# Nanobody variants against an aminodeoxychorismate synthase subunit

The target was the glutamine amidotransferase subunit of aminodeoxychorismate synthase from Bacteroidota.

Target sequence: MRIAIIDNYDSFTYNLFHIVEQYCDNCIVMRNNHVDWDELDTCDRIIFSPGPGLPSEVKVMGEILNKYAGQKAILGVCLGMQYIAEYYGARIYNLPEIIHGIPKVTLVTKPSEILFKNLPDTFNSGRYHSWAVSREQFPNCLSITSTDENEVIMSIRHKELDLCGVQFHPESIMTERGNLILKNWILA

Starting nanobody, numbered sequentially rather than by an antibody scheme: EVQLVESGGGLVQPGGSLRLSCAASGFTDKNIKIGWFRQAPGQEREFVALIDYDGSFIDYSDSAKGRFTISRDNAKNTVYLQMNSLKPEDTGVYFCAAKVITTRGDKLILHTYWGQGTQVTVSS

Computed backbone of the complex, before any changes:
């Protein structure tokens, strides 16, 4: 199995890569502005990394979804989740307060979600974002699989395709069992 | 050619200790982590511990933390796993693995090399 990480120039990409190396024999990290399509074509799974800014500022994730949604497993982290949601018609909104550097509770709302296999129904997660996916007019092809205490969407899954995303950072030391969440996705 | 040879497995009573060794050769650079993974019958292979060339990076699984110690002797090209307070759930085949990271332009590439494994059995 080979995993590609599309690096959105995120300071946490090395932490993400470090977890992936524990569960995967072959991994390639590519920057979002220099995607090697021949290499990417050989990968079974793709991770969209966290990154600064808005999803609309990184066009290559749309090209990857156009080509590989339904063919490869795709996980979006933070910015990457927001992109997947927006790609399928969700809206992004600005939170009233910026969330960073403090553990926050995530509530599992879909018990059958594979990402949360062997996790408790509530857990602390590391969050570093000022934007969130809106619940209003949420696309019918996506399911909400976790939220925070204020109903902010914390994870999503496509109802038919192997596409999912998390708003929190599983690679953060503040995320309880974040390694297990990534393991569950890698080995699904 | 990269080669990893494990040794030190065996049968031990609960609460006992074992020391596993991994002789590693064929590596030409220092951007390498070596560690241990284990597989119980009918289970997926799971991470146990990983150490980099100079020991500045060390990581353990939750089940290993506090009981197992990974160390490295670069003069002997050998990585050790000291396993203390062994429990029946530690039973399995222990594999040495080398996680080799290379760069190709601005891409970062991981390749993993595996040893053949050594059996550890903890039985009351």
């Amino acid at each position: 199995m080979r995993i590609a990480i599309i690096d959105n120039y995120d300071s946490f990409t090395y932490n993400l890569f470090h977890i992936v190396e524990q569960y995967c024999d072959n991994c390639i990290v590519m920057r979002n502005n220099h995607v090697d399509w021949d290499e990417l074509d050989t990968c079974d799974r793709i991770i969209f990394s966290p990154g600064p800014g808005l999803p609309s500022e990184v066009k290559v994730m749309g090209e990857i979804l156009n080509k590989y949604a339904g063919q490869k497993a795709i996980l979006g982290v933070c910015l990457g989740m927001q992109y997947i949601a927006e790609y399928y018609g969700a809206r992004i909104y600005n939170l009233p307060e910026i969330i960073h550097g403090i553990p926050k509770v995530t509530l599992v709302t879909k018990p059958s979600e594979i990402l949360f296999k062997n996790l408790p129904d509530t857990f602390n997660s590391g969050r570093y974002h000022s934007w969130a996916v809106s619940r209003e007019q949420f696309p019918n092809c996506l399911s909400i699989t976790s939220t925070d205490e204020n109903e902010v969407i914390m994870s999503i899954r496509h109802k038919e395709l192997d596409l999912c995303g998390v708003q929190f950072h599983p690679e953060s030391i503040m995320t309880e069992r974040g390694n297990l969440i990534l393991k569950n996705w890698i080995l699904a | 050619e990269v080669q990893l040879v494990e040794s030190g497995g065996g049968l031990v009573q609960p609460g006992g200790s074992l020391r596993l060794s991994c002789a590693a050769s064929g590596f030409t650079d220092k951007n390498i982590k070596i560690g241990w993974f284990r597989q119980a019958p009918g289970q997926e292979r799971e991470f146990v511990a990983l150490i980099d060339y100079d020991g500045s990076f060390i990581d353990y699984s939750d089940s290993a933390k506090g009981r197992f110690t990974i160390s490295r002797d670069n003069a002997k090209n050998t990585v050790y796993l000291q396993m203390n307070s062994l429990k029946p759930e530690d039973t399995g085949v222990y594999f040495c693995a080398a996680k080799v990271i290379t760069t190709r332009g601005d891409k970062l590439i991981l390749h993993t090399y595996w040893g053949q494994g050594t059996q550890v059995t903890v039985s009351s």

Every structure and binding effect described here was computed, not measured.

## Round 1: Lys33→Ile

On this prediction, Lys33→Ile would make binding far weaker. Lys33, in the binder's CDR1 loop, had formed a salt bridge with Glu21 on a target helix. Isoleucine has no charge to offer that glutamate, a likely reason for the loss, although the variant could not be placed reliably enough to read its contacts. The starting design remained the running best.

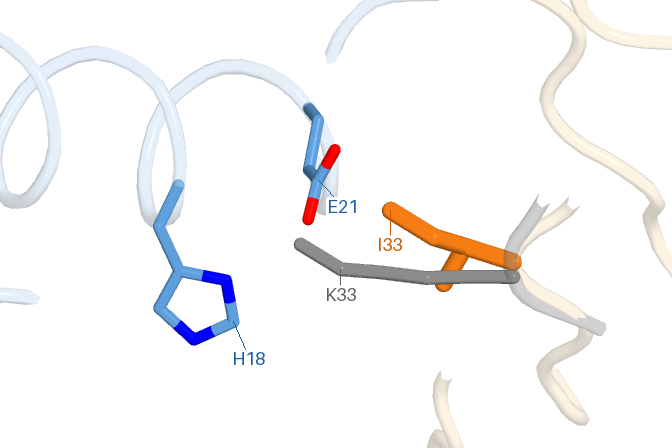
Lys33→Ile laid onto the earlier pose, with the old side chain gray, the new one orange, and target His18 and Glu21 blue. In every panel, a dashed line is a polar contact in that particular model; the text goes by what most predictions agree on, which may be fewer bonds.

## Round 2: Lys33→Glu

The sequence containing Lys33→Glu was predicted to bind far more loosely. No dependable binding arrangement emerged. Reversing the charge would remove the salt bridge and put an acid near target Glu21, plausibly turning attraction into repulsion. Lys33 stayed.

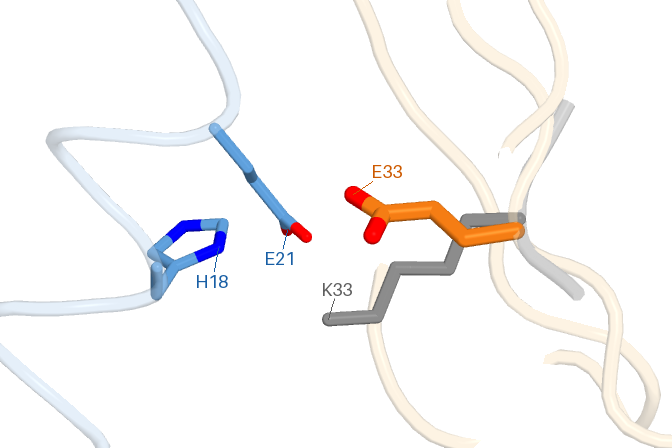
Lys33→Glu superimposed on the earlier pose, beside target His18 and Glu21.

## Round 3: Arg104→Asn

The Arg104→Asn swap left predicted affinity about the same. In the binder's CDR3, Arg104 had made a salt bridge with target Glu39, whereas asparagine found no lasting partner. This charge pair apparently contributed little, as can happen when water competes well for both groups. The swap was not kept.

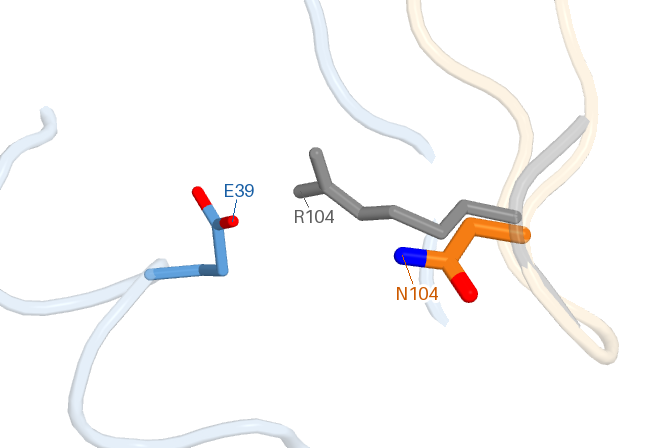
Arg104→Asn, shown with target Glu39.

## Round 4: Phe57→Asn

Phe57→Asn was worth a look, because it improved modelled binding. Phe57, in CDR2, had rested against target His18, while asparagine made no consistent contact. Elsewhere, binder Lys33 gained packing against target Glu21, and binder Asp59 lost its hydrogen bond to target Gln22. Removing the ring may have let the lysine settle better, but these mixed changes did not clearly explain the gain. The variant became the running best.

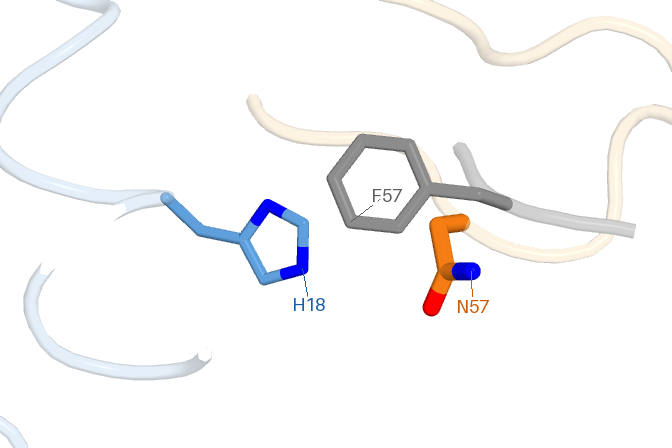
Phe57→Asn, shown with target His18.

## Round 5: His111→Asn

By the computation, His111→Asn would make binding stronger. Both residues at this CDR3 position only grazed target Asp25 and Asn26. The differences lay elsewhere: binder Asp59 gained a hydrogen bond to target His18, and binder Lys107 gained packing against target Ile28. The benefit may therefore have been indirect. Asn111 was carried forward alongside Asn57.

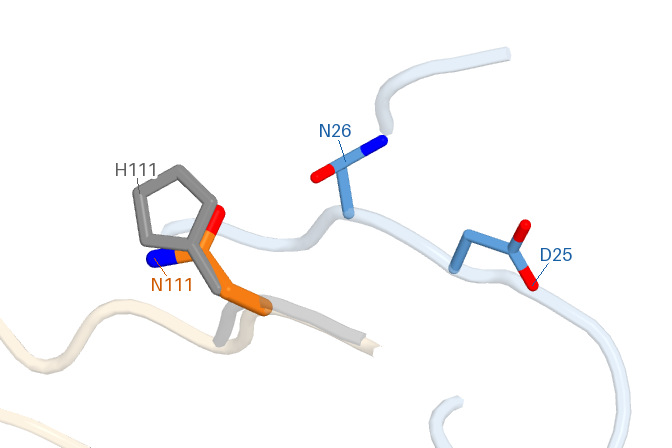
His111→Asn beside target Asp25 and Asn26.

## Round 6: Lys33→Gly

With Lys33→Gly, the nanobody was expected to bind much more loosely. In the running best, Lys33 hydrogen-bonded to target His18 and lay against Glu21 while forming its salt bridge. Glycine has no side chain to do any of this, and the variant's position on the target was uncertain. Since glycine adds neither bulk nor charge, losing the lysine's own interactions seemed enough to do the damage. The swap was dropped.

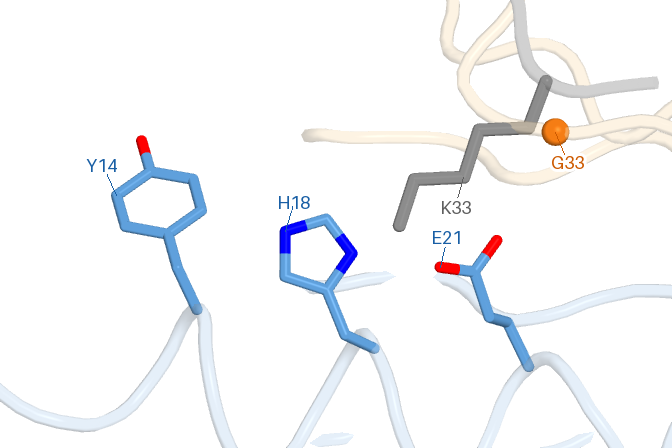
Lys33→Gly with target Tyr14, His18 and Glu21.

## Round 7: Lys107→Tyr

The Lys107→Tyr swap boosted predicted affinity. Lys107, in CDR3, had lain across the target's strand residues Ile28 and Met30 and formed a salt bridge with Asp36. Tyrosine gave up that charge pair but kept the packing, extended it to target His34 and Asp36, and hydrogen-bonded to both the backbone and side chain of His34. Binder Leu108 also gained contact with target Phe17.

An aromatic ring tipped with a hydroxyl seemed well suited to this spot, where a hydrophobic strand surface met a polar loop. Tyr107 joined the running best.

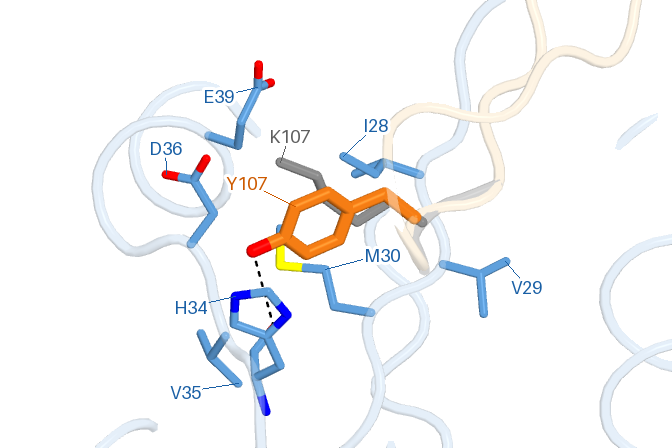
Lys107→Tyr among target residues including Ile28, Met30, His34 and Asp36.

## Round 8: Ile101→Thr

Ile101→Thr merited a look, because it hardly moved computed binding. This CDR3 residue leaned on target Phe17 before and after the swap. Threonine is branched like isoleucine and retains a methyl group, which may have been all the aromatic ring needed. The running best kept Ile101.

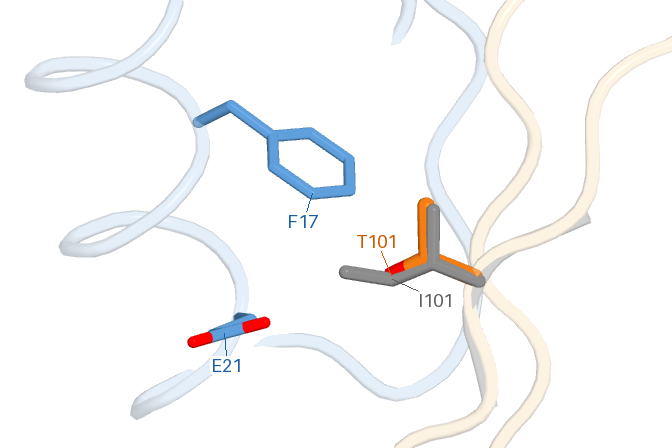
Ile101→Thr near target Phe17 and Glu21.

## Round 9: Asp52→Asn

On this prediction, Asp52→Asn would make binding essentially no different. Neither residue at this CDR2 position engaged the target steadily. Removing a charge while preserving shape presumably mattered little without a partner across the interface. The swap was set aside.

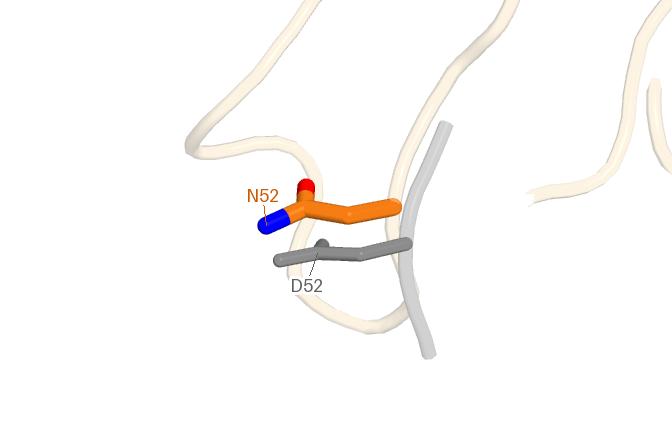
Asp52→Asn, with no target residue near enough to be drawn.

## Round 10: Asp106→Ile

The sequence containing Asp106→Ile bound far more loosely in the model. Asp106, in CDR3, had both packed against and hydrogen-bonded to target His34. Isoleucine kept only the packing, and the neighbouring binder residue Tyr107 lost its own packing and side-chain hydrogen bond with that histidine. The aspartate may thus have helped hold His34 and Tyr107 together. Asp106 was retained.

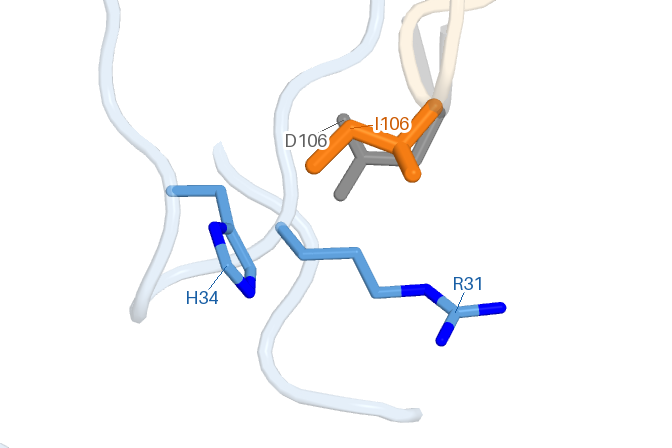
Asp106→Ile beside target Arg31 and His34.

## Round 11: Asp106→Glu

The Asp106→Glu swap severely compromised predicted affinity. Glutamate preserved the charge, the packing and the hydrogen bond to target His34, yet binder Tyr107 again lost its hydrogen bond to the His34 side chain. That loss, shared by both replacements, suggested that geometry mattered here and that even one extra methylene could disturb it. The running best was unchanged.

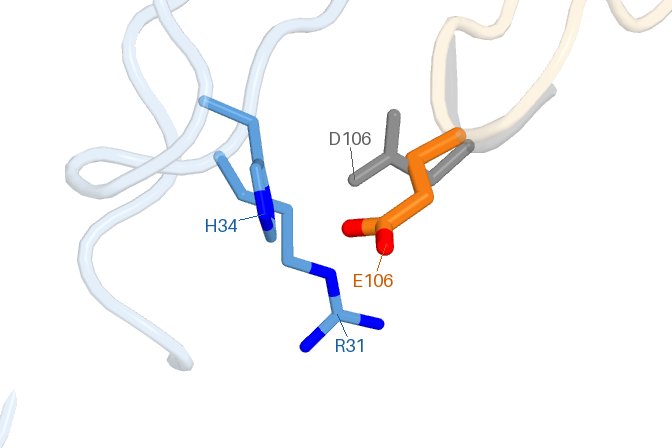
Asp106→Glu beside target Arg31 and His34.

## Round 12: Lys33→Leu

Lys33→Leu was worth a look, because it greatly impaired modelled binding. Leucine still lay against target Glu21, but the salt bridge and the hydrogen bond to target His18 were gone. Binder Asp59 gained a hydrogen bond to target Gln22 and no longer sat close to the like charge of Glu21, while binder Lys99 gained packing on that glutamate.

These adjustments did not compensate. Leucine can mimic lysine's hydrocarbon stem, so the result pointed to the charged tip as the important part. Lys33 stayed.

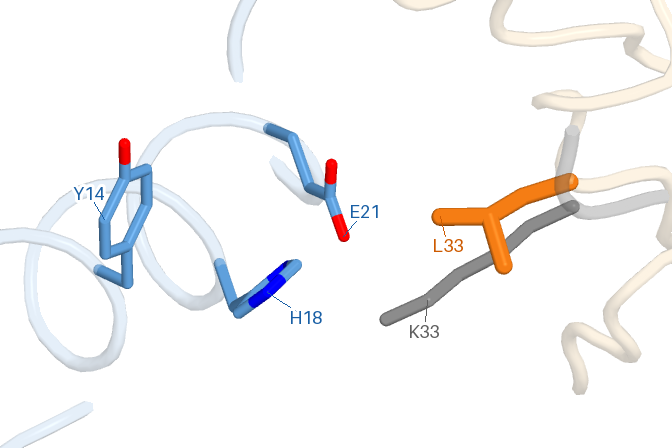
Lys33→Leu with target Tyr14, His18 and Glu21.

## Round 13: Ile32→Tyr, Asp59→Asn and Ile101→Thr

According to the prediction, Ile32→Tyr, Asp59→Asn and Ile101→Thr together would make binding stronger. Position 32, in CDR1, had no persistent target contact with either side chain. In CDR2, Asp59 had held a negative charge near target Glu21, whereas neutral asparagine merely brushed target Gln22. Thr101 maintained the packing against target Phe17.

Relief of charge repulsion was a plausible explanation, and Ile101→Thr alone had made little difference in round 8. However, neither of the other swaps was tried separately, so none could be given the credit. All three entered the running best.

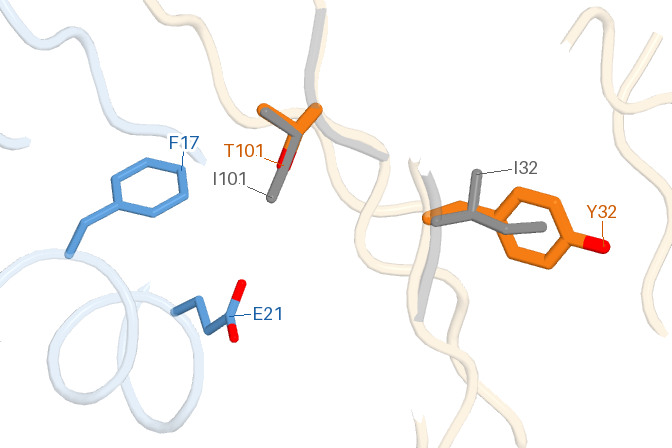
Ile101→Thr and Ile32→Tyr, shown with target Phe17 and Glu21.

## Round 14: Thr112→His

The nanobody carrying Thr112→His was predicted to bind far more loosely. Thr112, in CDR3, had nestled against target Asp25 and hydrogen-bonded to its backbone through both its own backbone and its side chain. The variant yielded no trustworthy complex, but an imidazole ring probably could not take the small hydroxyl's place so near the target's main chain. The swap was dropped.

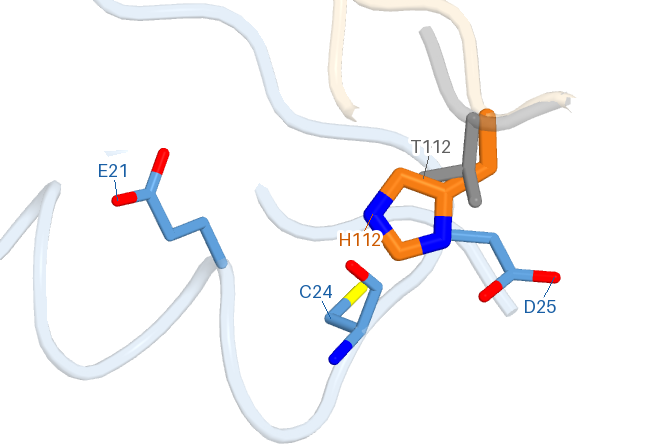
Thr112→His laid onto the earlier pose, with target Glu21, Cys24 and Asp25.

## Round 15: Tyr107→Val

The Tyr107→Val swap reduced computed affinity. Valine reached only target Met30, giving up tyrosine's packing against Ile28, His34 and Asp36 and its hydrogen bonds to His34. Binder Asp106 and Leu110 also lost packing on target His34 and Asp25, respectively, although binder Arg104 gained some on target Glu39. A short hydrophobic side chain apparently could not span this patch. Tyr107 remained.

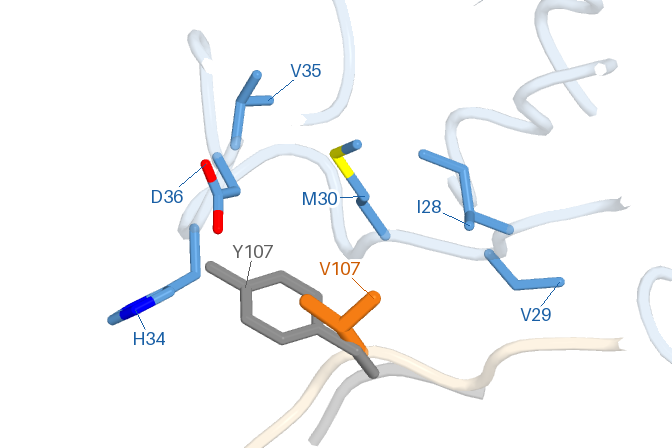
Tyr107→Val among target residues including Ile28, Met30, His34 and Asp36.

## Round 16: Thr112→Ile

Thr112→Ile deserved a look, because it sharply impaired predicted binding. Isoleucine shares threonine's branching but is larger and lacks the hydroxyl that had bonded to the backbone of target Asp25. This variant, too, could not be positioned with confidence. Lost hydrogen bonding, added bulk or both could account for the two results at this position. Thr112 was kept.

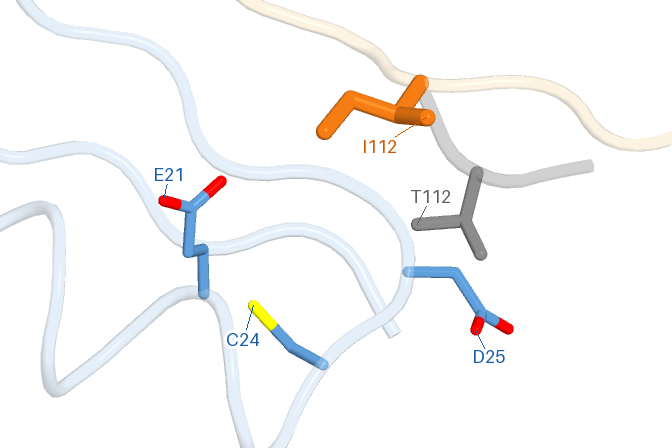
Thr112→Ile superimposed on the earlier pose, with target Glu21, Cys24 and Asp25.

## The best design and what the target favored

The best design overall was the round 13 variant, predicted to bind far better than the start. It carried Ile32→Tyr, Phe57→Asn, Asp59→Asn, Ile101→Thr, Lys107→Tyr and His111→Asn.

Final sequence: EVQLVESGGGLVQPGGSLRLSCAASGFTDKNYKIGWFRQAPGQEREFVALIDYDGSNINYSDSAKGRFTISRDNAKNTVYLQMNSLKPEDTGVYFCAAKVTTTRGDYLILNTYWGQGTQVTVSS

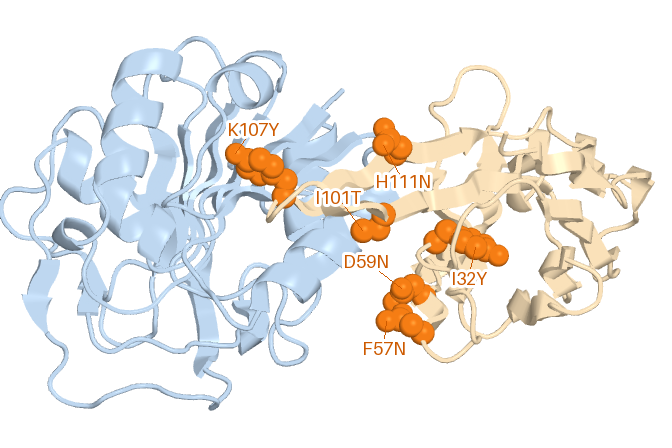
The whole final complex, with the target pale blue, the binder pale orange, and side chains that differ from the start as orange spheres.

In this confidently modelled interface, CDR3 ran along a target strand. Binder Leu108 and Leu110 paired their backbones with target Val29 and Cys27 and packed against Phe17, while binder Ile109 covered target Ile28. Binder Lys99 and Trp114 engaged target Asp25, and binder Phe47 met target Gln22. These binder positions were never varied, so their importance rested on contacts alone.

Among the positions tested, the predictions favored a long, positive lysine at 33 facing target Glu21 and His18, and a small, hydroxyl-bearing threonine at 112 against the backbone of target Asp25. Around target His34, they favored a short aspartate at 106 beside a tyrosine at 107 that could both pack and hydrogen-bond. They also preferred asparagine at 57 and 111, and possibly a neutral residue at 59, while tolerating the swaps tried at 52, 101 and 104. They argued against removing or reversing the charge at 33, making 106 longer or nonpolar, shrinking 107, and putting a bulkier residue without a hydroxyl at 112.